# Reading a nanobody interface, substitution by substitution

The starting design is a nanobody that sits against a largely hydrophobic surface of its target, a VRR-NUC domain-containing protein. All structures and binding changes described here are computed predictions, not observations.

Target sequence: MTAEMDIQNSIRLELSRHGHYVFRANVGKVKLPNGRIFDTGLPKGFPDLFGFRGTDGKMFFIEVKNEIGKLRQEQKNFQQAMQITPAICGVARSAAEAVRIVEEG

Starting nanobody: QWQLVESGGGLVQAGGSLRLSCTASGFTGSIILMGWYRQTAGNEREWVAFIWFIDLTNYADSVKGRFTISRDNAKNTVYLQMNSLKPEDTAVYYCAAIGMPGSGSPNGRPIYWGQGTPVTVSS

Structure prediction before any mutation:
Amino acid sequence: MTAEMDIQNSIRLELSRHGHYVFRANVGKVKLPNGRIFDTGLPKGFPDLFGFRGTDGKMFFIEVKNEIGKLRQEQKNFQQAMQITPAICGVARSAAEAVRIVEEG
Amino acid sequence: QWQLVESGGGLVQAGGSLRLSCTASGFTGSIILMGWYRQTAGNEREWVAFIWFIDLTNYADSVKGRFTISRDNAKNTVYLQMNSLKPEDTAVYYCAAIGMPGSGSPNGRPIYWGQGTPVTVSS
Repeated sequence: MTAEMDIQNSIRLELSRHGHYVFRANVGKVKLPNGRIFDTGLPKGFPDLFGFRGTDGKMFFIEVKNEIGKLRQEQKNFQQAMQITPAICGVARSAAEAVRIVEEG
Repeated sequence: QWQLVESGGGLVQAGGSLRLSCTASGFTGSIILMGWYRQTAGNEREWVAFIWFIDLTNYADSVKGRFTISRDNAKNTVYLQMNSLKPEDTAVYYCAAIGMPGSGSPNGRPIYWGQGTPVTVSS
């Protein structure tokens, strides 16, 4: 069973290799492409990874789970709220799955 | 109490312009998204334009190039500049905000809606 942190790192690397912009949530402050500093200390239920697709700027949100991980209610609530938006949401258990979610959304 | 206060609707001739505004008040914690939806009689509410917490914007295909969403220096106010209006743009326009639940979030709701502002574009 691969640790979720290893899966997250693989996803970030592979999404970046495909030309997408990806950020981790809840890891302190990050510098956005527009030069602004953003505090990622987001509330419970916010996805593990977020970003935008390089080709068209469409927002995406990815929950990362290992083989047995399940969505918590707060995570389900976030995904439901996003359904009224054009954002891409999904649960990924591998880098290949994450790339498919972002590129096919 | 968390509220969205919107203004700027009205009657305008085709080809004209209107500017809608929406101010979120009483929100605490993160606002992930602010934007605009519209609804015509007998139809579902459809999205129009969003501005995300990272300042990315998205537009429905039907309004690209004609509508511009922006945010002023006050974090909680957005504008929709509507140019080259067409009769098909006639609808009730709703401001929406999506935030995460926090200590000030009534009933834990992630989505808030304005009351709606009518826009009529006459031919």

Numbering runs sequentially along each chain, without an antibody scheme. The binder's CDR2 loop lies against target Met59 and several phenylalanines, CDR1 touches target Phe46 and Thr85, and CDR3 meets the target's Pro43 loop and the helix around Ala81. Framework residues cover target Ile84 and Pro86.

Each candidate makes substitutions in the running best, initially this nanobody, and is compared with it.

## 1. p.Trp52Val/p.Asp55Glu

Q: Is the nanobody predicted to bind worse after p.Trp52Val/p.Asp55Glu?

A: Yes, far worse. In CDR2, Trp52 nestles among target Met59, Phe61, Met82, Thr85 and Ala87, while Asp55 forms a salt bridge with target Arg36. The variant cannot be placed reliably, and the two effects cannot be separated.

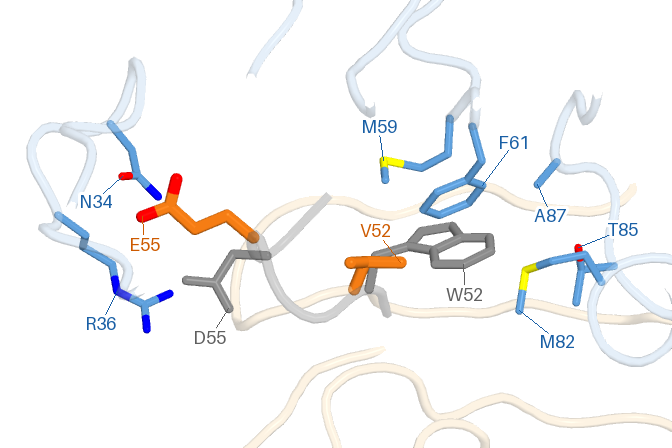
Overlay of p.Trp52Val/p.Asp55Glu on the earlier pose, with old side chains gray, new ones orange, and target residues, including Arg36 and Met59, blue. Throughout, dashed lines are the polar contacts of just the one model drawn; the description keeps to bonds found in a majority of the models.

## 2. p.Trp52Ile

Q: Up, down, or flat: predicted binding after p.Trp52Ile?

A: Sharply down. Replacing Trp52 alone is enough to leave the pose uncertain. Isoleucine is hydrophobic too, but probably cannot span the surface that tryptophan's double ring covers.

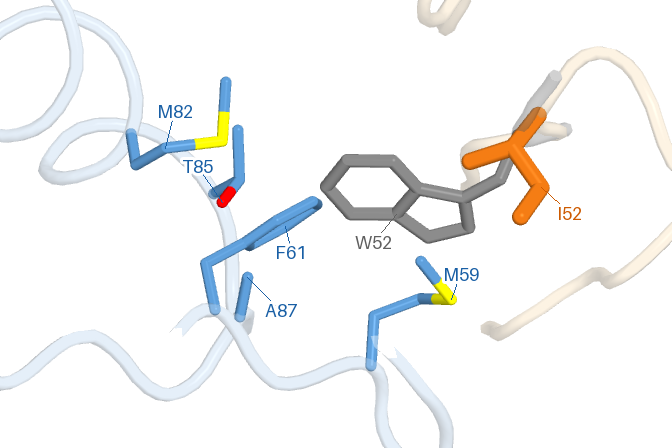
Overlay of p.Trp52Ile on the earlier pose, near target Met59, Phe61 and Met82.

## 3. p.Met100Leu

Q: In what direction, if any, does p.Met100Leu move predicted binding?

A: It stays about level. In CDR3, leucine keeps methionine's contacts with target Pro43, Phe46 and Phe78, missing only Gly45. The running best keeps Met100.

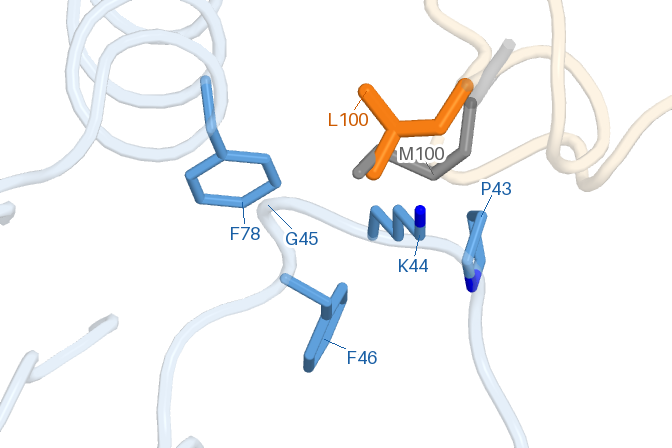
Close-up of p.Met100Leu with target Pro43, Gly45, Phe46 and Phe78.

## 4. p.Ile54Leu

Q: Is p.Ile54Leu expected to make a worse binder than the running best?

A: Yes, much worse. This CDR2 side chain trades target Phe52 and Met59 for target Leu32 and Phe50, and binder Met100 loses target Phe46. Leucine and isoleucine are isomers, so the position of the branch seems to matter.

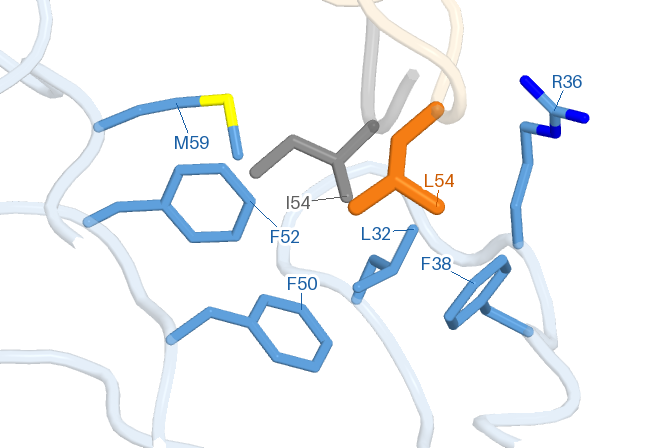
Close-up of p.Ile54Leu with target Leu32, Phe50, Phe52 and Met59.

## 5. p.Asp55Met

Q: Up, down, or flat: modelled binding after p.Asp55Met?

A: Down. Uncharged methionine gives up the salt bridge to target Arg36 and finds no lasting partner, which likely explains the drop. A new hydrogen bond from binder Ser30 to the backbone of target Gly41 does not make up for it.

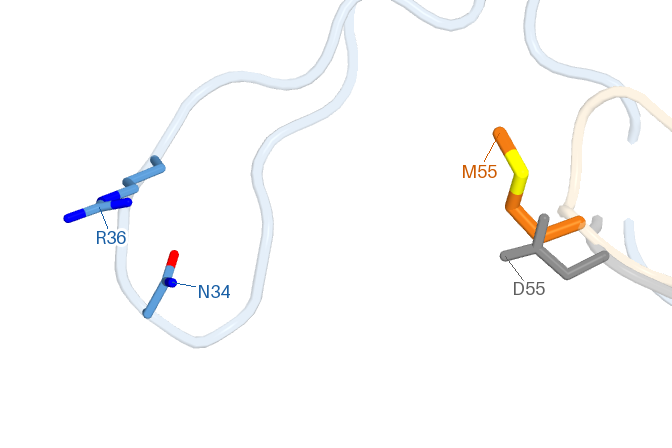
Close-up of p.Asp55Met with target Asn34 and Arg36.

## 6. p.Ile54Asn/p.Met100Leu

Q: Which way, if any, does p.Ile54Asn/p.Met100Leu move computed binding?

A: Steeply downward. Polar Asn54 only grazes target Phe50, Phe52 and Met59, and Leu100 again misses target Gly45. Since p.Met100Leu alone changes little on this background, weaker hydrophobic packing at binder position 54 is the likelier cause.

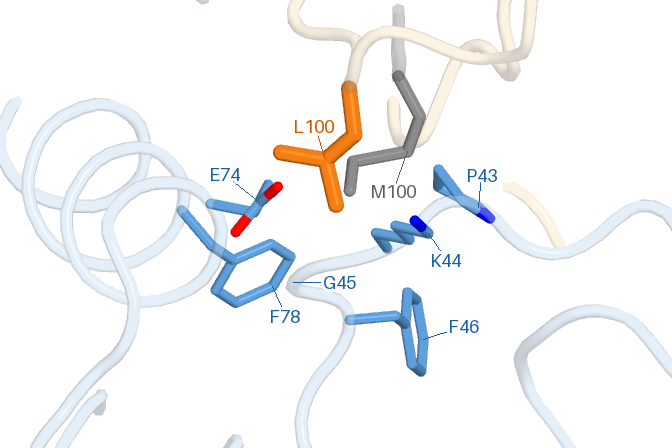
Close-up of p.Met100Leu with target Pro43, Phe46 and Phe78.

## 7. p.Ile32Tyr/p.Ile54Phe

Q: Is predicted binding worse after p.Ile32Tyr/p.Ile54Phe?

A: Yes, by a wide margin. Beforehand, Ile32 in CDR1 touches target Phe46, and Ile54 touches target Phe52 and Met59. Afterward, no trustworthy pose emerges. The larger rings may crowd the interface, but neither can be singled out.

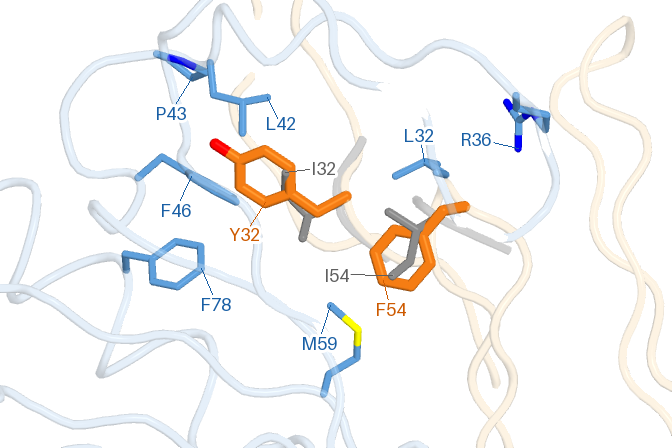
Overlay of p.Ile32Tyr/p.Ile54Phe on the earlier pose, near target Leu32, Phe46 and Met59.

## 8. p.Gly102Ala/p.Gly104Ser

Q: Up, down, or flat: expected binding after p.Gly102Ala/p.Gly104Ser?

A: Up. Neither CDR3 position holds a contact with the target before or after, so contacts do not explain the gain. Replacing flexible glycines may steady the loop, though either substitution could be responsible. Both enter the running best.

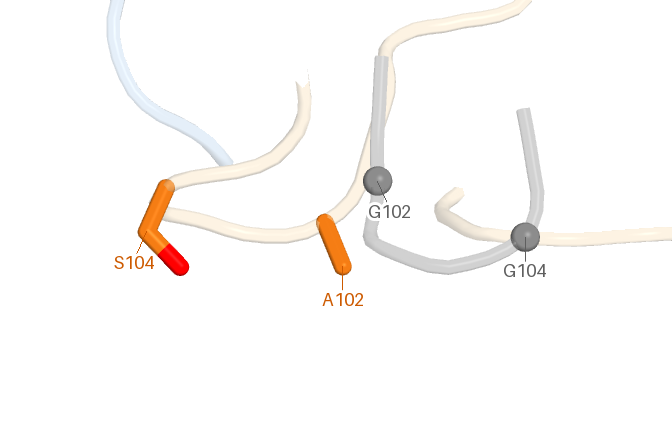
Close-up of p.Gly102Ala/p.Gly104Ser, with no target residue near enough to draw.

## 9. p.Met100Leu

Q: In what direction, if any, does p.Met100Leu move predicted binding on this new background?

A: Downward. Leucine again keeps target Pro43, Phe46 and Phe78 and loses Gly45, so the contacts do not explain the difference from candidate 3. Perhaps the altered loop accommodates it less easily. Met100 stays.

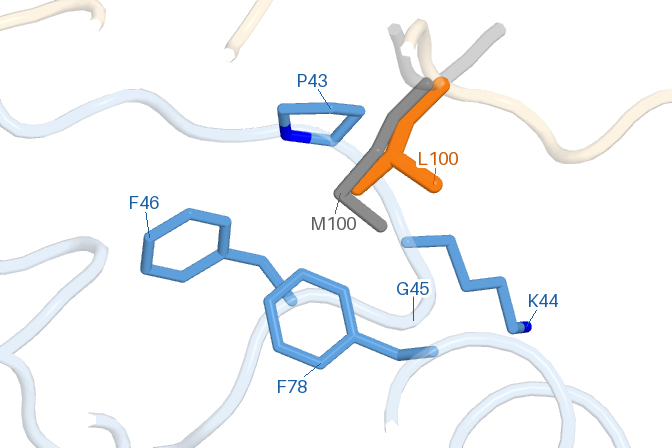
Close-up of p.Met100Leu with target Pro43, Gly45, Phe46 and Phe78.

## 10. p.Phe50Tyr

Q: Does p.Phe50Tyr make a worse predicted binder than the running best?

A: Yes, it does. The binder's Phe50, in CDR2, rests on target Thr85 and Pro86, while tyrosine keeps only Pro86. The added hydroxyl lengthens an already large side chain, possibly beyond the room available.

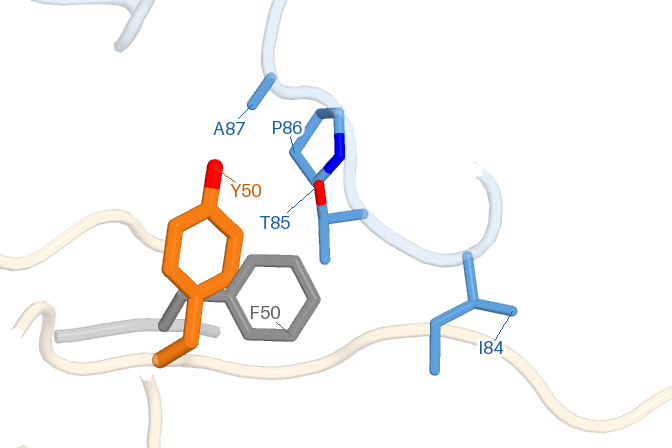
Close-up of p.Phe50Tyr with target Thr85 and Pro86.

## 11. p.Ile54Thr

Q: Up, down, or flat: computed binding after p.Ile54Thr?

A: Far down. Threonine keeps target Met59 but exchanges target Phe52 for Leu32. Binder Asn58 gains contact with target Pro86 and loses its hydrogen bond to the backbone of target Gly57. Threonine branches like isoleucine, suggesting that the site also needs hydrophobic bulk.

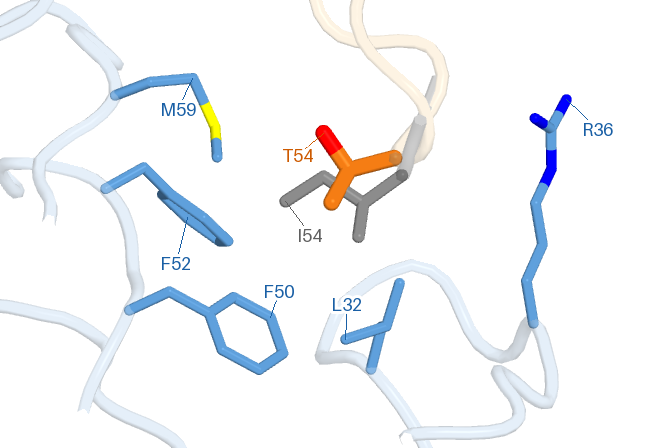
Close-up of p.Ile54Thr with target Leu32, Phe52 and Met59.

## 12. p.Trp52Tyr

Q: Which way, if any, does p.Trp52Tyr move modelled binding?

A: Sharply downward. Tyrosine reaches target Met59 and Ala87 but loses Phe61, Met82 and Thr85. Binder Ile32, Leu33 and Asn58 pick up contacts, though Asn58 loses its hydrogen bond. A smaller aromatic ring apparently cannot fill tryptophan's place.

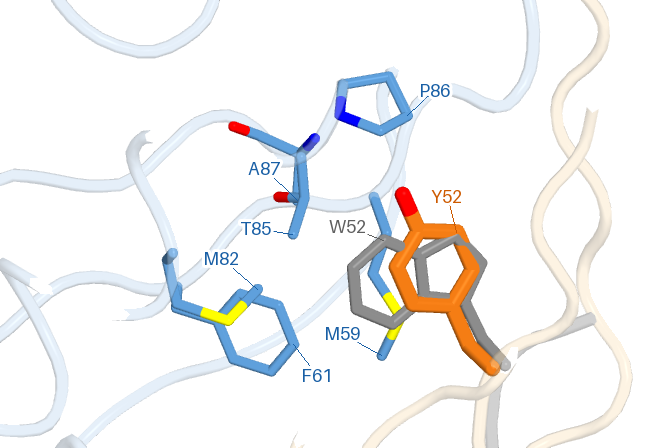
Close-up of p.Trp52Tyr with target Met59, Phe61, Met82 and Ala87.

## 13. p.Trp52Ser

Q: Is the nanobody expected to bind worse after p.Trp52Ser?

A: Yes, far worse. Serine loses tryptophan's contacts and merely brushes target Phe52. The pose shifts, and despite some new contacts elsewhere, binder Phe53 leaves target Phe46 and Phe61. This suggests that Trp52 also positions its neighbours.

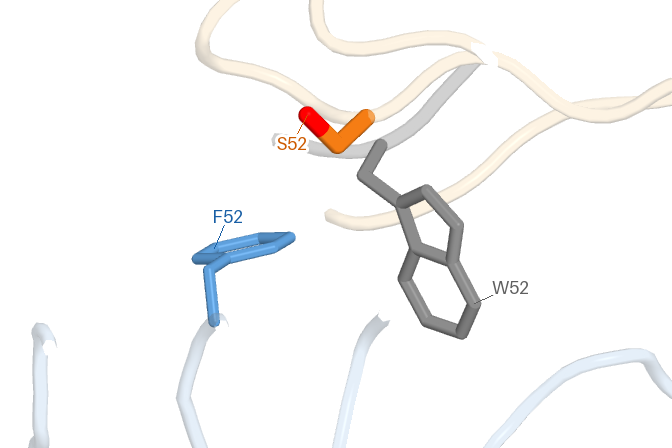
Close-up of p.Trp52Ser near target Phe52, with the old binder laid onto the new pose.

## 14. p.Pro110Tyr

Q: Up, down, or flat: predicted binding after p.Pro110Tyr?

A: Up. In CDR3, proline touches only target Ala81, whereas tyrosine also reaches Asn77 and Phe78 on the same helix. The broad ring plausibly helps by covering more of that surface. Tyr110 joins the running best.

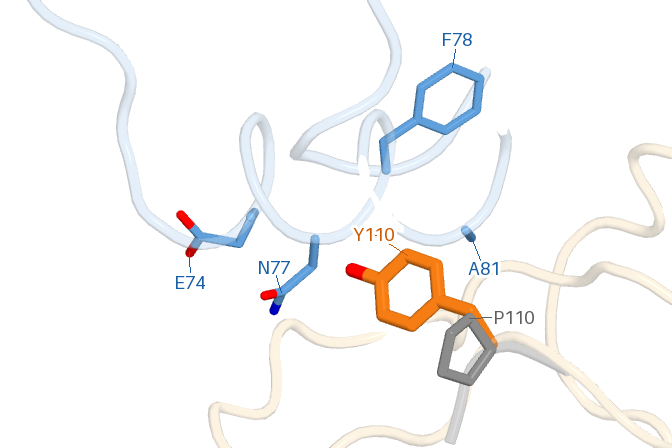
Close-up of p.Pro110Tyr with target Asn77, Phe78 and Ala81.

## 15. p.Asp55Tyr/p.Met100Phe

Q: In what direction, if any, does p.Asp55Tyr/p.Met100Phe move expected binding?

A: Downward. Tyr55 forfeits the salt bridge to target Arg36, and Phe100 keeps target Pro43 and Phe78 but loses Gly45 and Phe46. Among other rearrangements, the backbone of binder Phe53 loses a hydrogen bond to target Arg36. Either substitution, or both, could account for the decline.

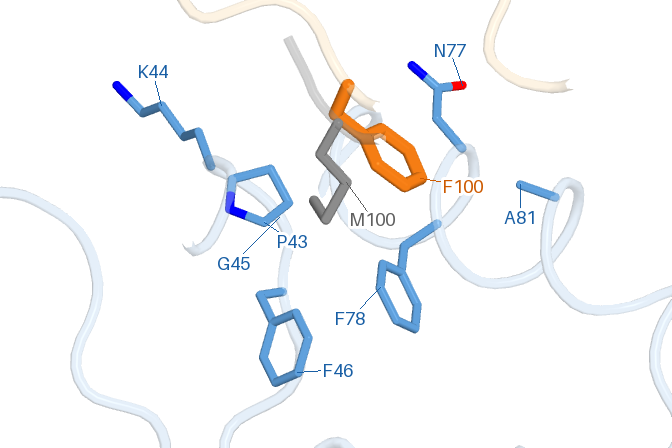
Close-up of p.Met100Phe with target Pro43, Gly45, Phe46 and Phe78.

## 16. p.Leu33Phe

Q: Is modelled binding worse after p.Leu33Phe?

A: Yes, it is worse. In the running best, Leu33 of CDR1 only skims target Thr85, and phenylalanine makes fuller contact. That does not explain the loss, although fitting the ring may introduce strain.

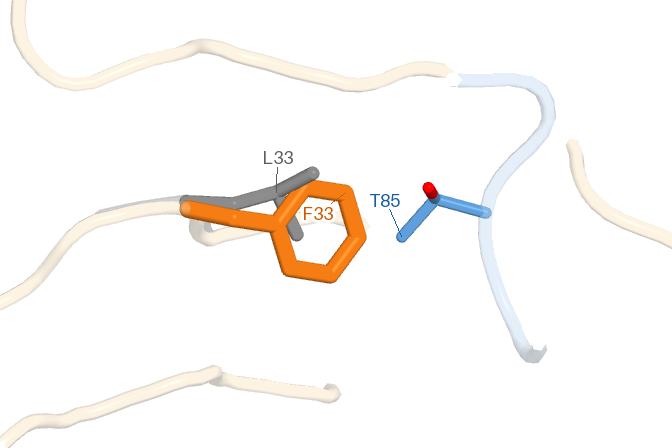
Close-up of p.Leu33Phe with target Thr85.

## 17. p.Tyr110Asn

Q: Up, down, or flat: computed binding after p.Tyr110Asn?

A: Down. Asparagine loses target Phe78 and scarcely reaches Asn77 and Ala81, supporting the idea that covering this helix matters. CDR2 also loses its hydrogen bonds to target Arg36 and Gly57 and a contact with target Leu32.

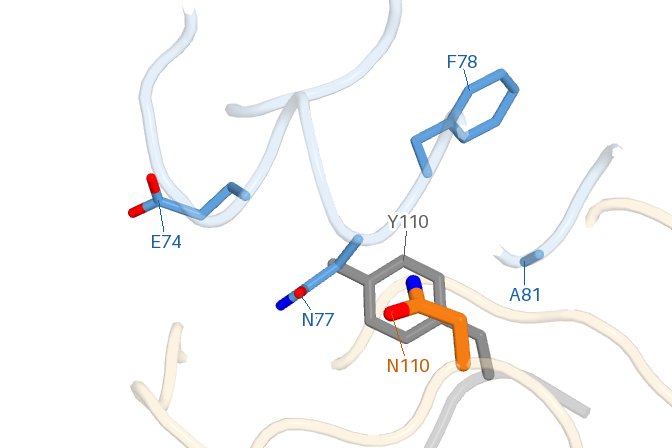
Close-up of p.Tyr110Asn with target Asn77, Phe78 and Ala81.

## 18. p.Phe50Val

Q: Which way, if any, does p.Phe50Val move predicted binding?

A: Upward. Like tyrosine, valine keeps target Pro86 and loses Thr85, so that change cannot explain their opposite outcomes. Its smaller size may let neighbours settle: binder Leu33, Phe53 and Asn58 gain contacts with target Thr85, Leu42 and Pro86, respectively. Val50 is carried forward.

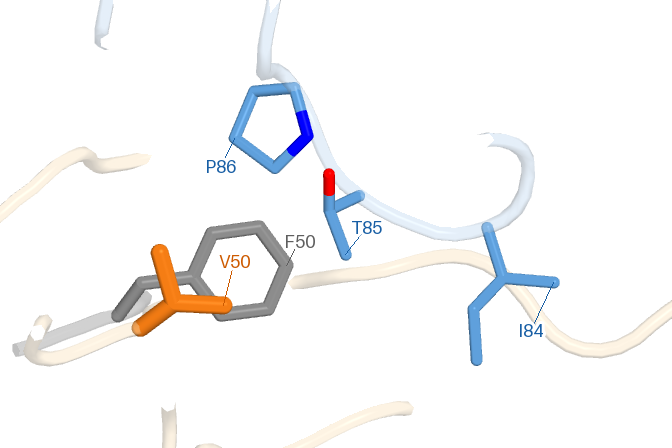
Close-up of p.Phe50Val with target Ile84, Thr85 and Pro86.

## 19. p.Leu33Thr

Q: Is p.Leu33Thr predicted to make a worse binder than the running best?

A: No, about the same. Threonine loosens the contact with target Thr85, while binder Ile32 gains one with target Phe78, perhaps compensating. The running best keeps Leu33.

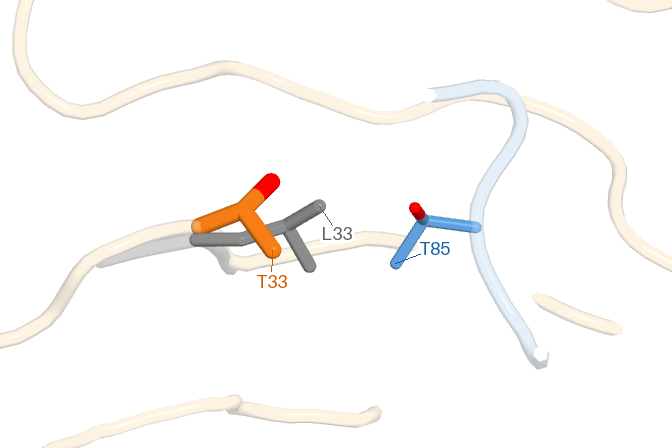
Close-up of p.Leu33Thr with target Thr85.

## The final design

The overall best is candidate 18, which carries p.Phe50Val/p.Gly102Ala/p.Gly104Ser/p.Pro110Tyr. It is predicted to bind far better than the start, with a confidently modelled interface.

Final nanobody: QWQLVESGGGLVQAGGSLRLSCTASGFTGSIILMGWYRQTAGNEREWVAVIWFIDLTNYADSVKGRFTISRDNAKNTVYLQMNSLKPEDTAVYYCAAIGMPASSSPNGRYIYWGQGTPVTVSS

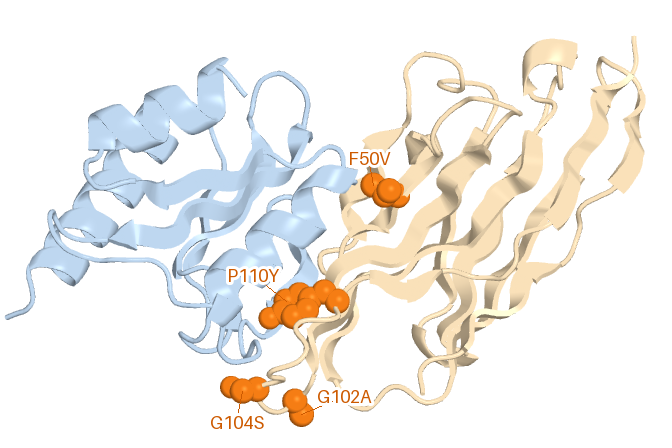
The whole final complex, with the target pale blue, the binder pale orange, and side chains that differ from the start as orange spheres.

## What this target wants

The predictions favor a closely fitted hydrophobic core in CDR2. Binder Trp52 spans target Met59, Phe61 and Met82, flanked by binder Phe53, Ile54 and Leu56. Every smaller replacement tried for Trp52 fares far worse, as does every candidate that changes Ile54, even to leucine. Beside this core, aspartate is favored at binder position 55, probably for its salt bridge to target Arg36.

In CDR3, the predictions favor flexible Met100 against the target's Pro43 loop and broad Tyr110 along the helix, with the Ala102 and Ser104 pair helping without steady contact. Binder Tyr37, Trp47, Ile98, Ile111 and Trp113 complete the interface around target Ala81 to Pro86, but alternatives there are untested.

Extra bulk does not always pay: valine is preferred to either ring tried at binder position 50, and position 33 accepts leucine or threonine better than phenylalanine. For predicted binding, the things to avoid are rings at those two positions, shrinking Trp52, reshaping Ile54 or making it polar, and removing the charge of Asp55.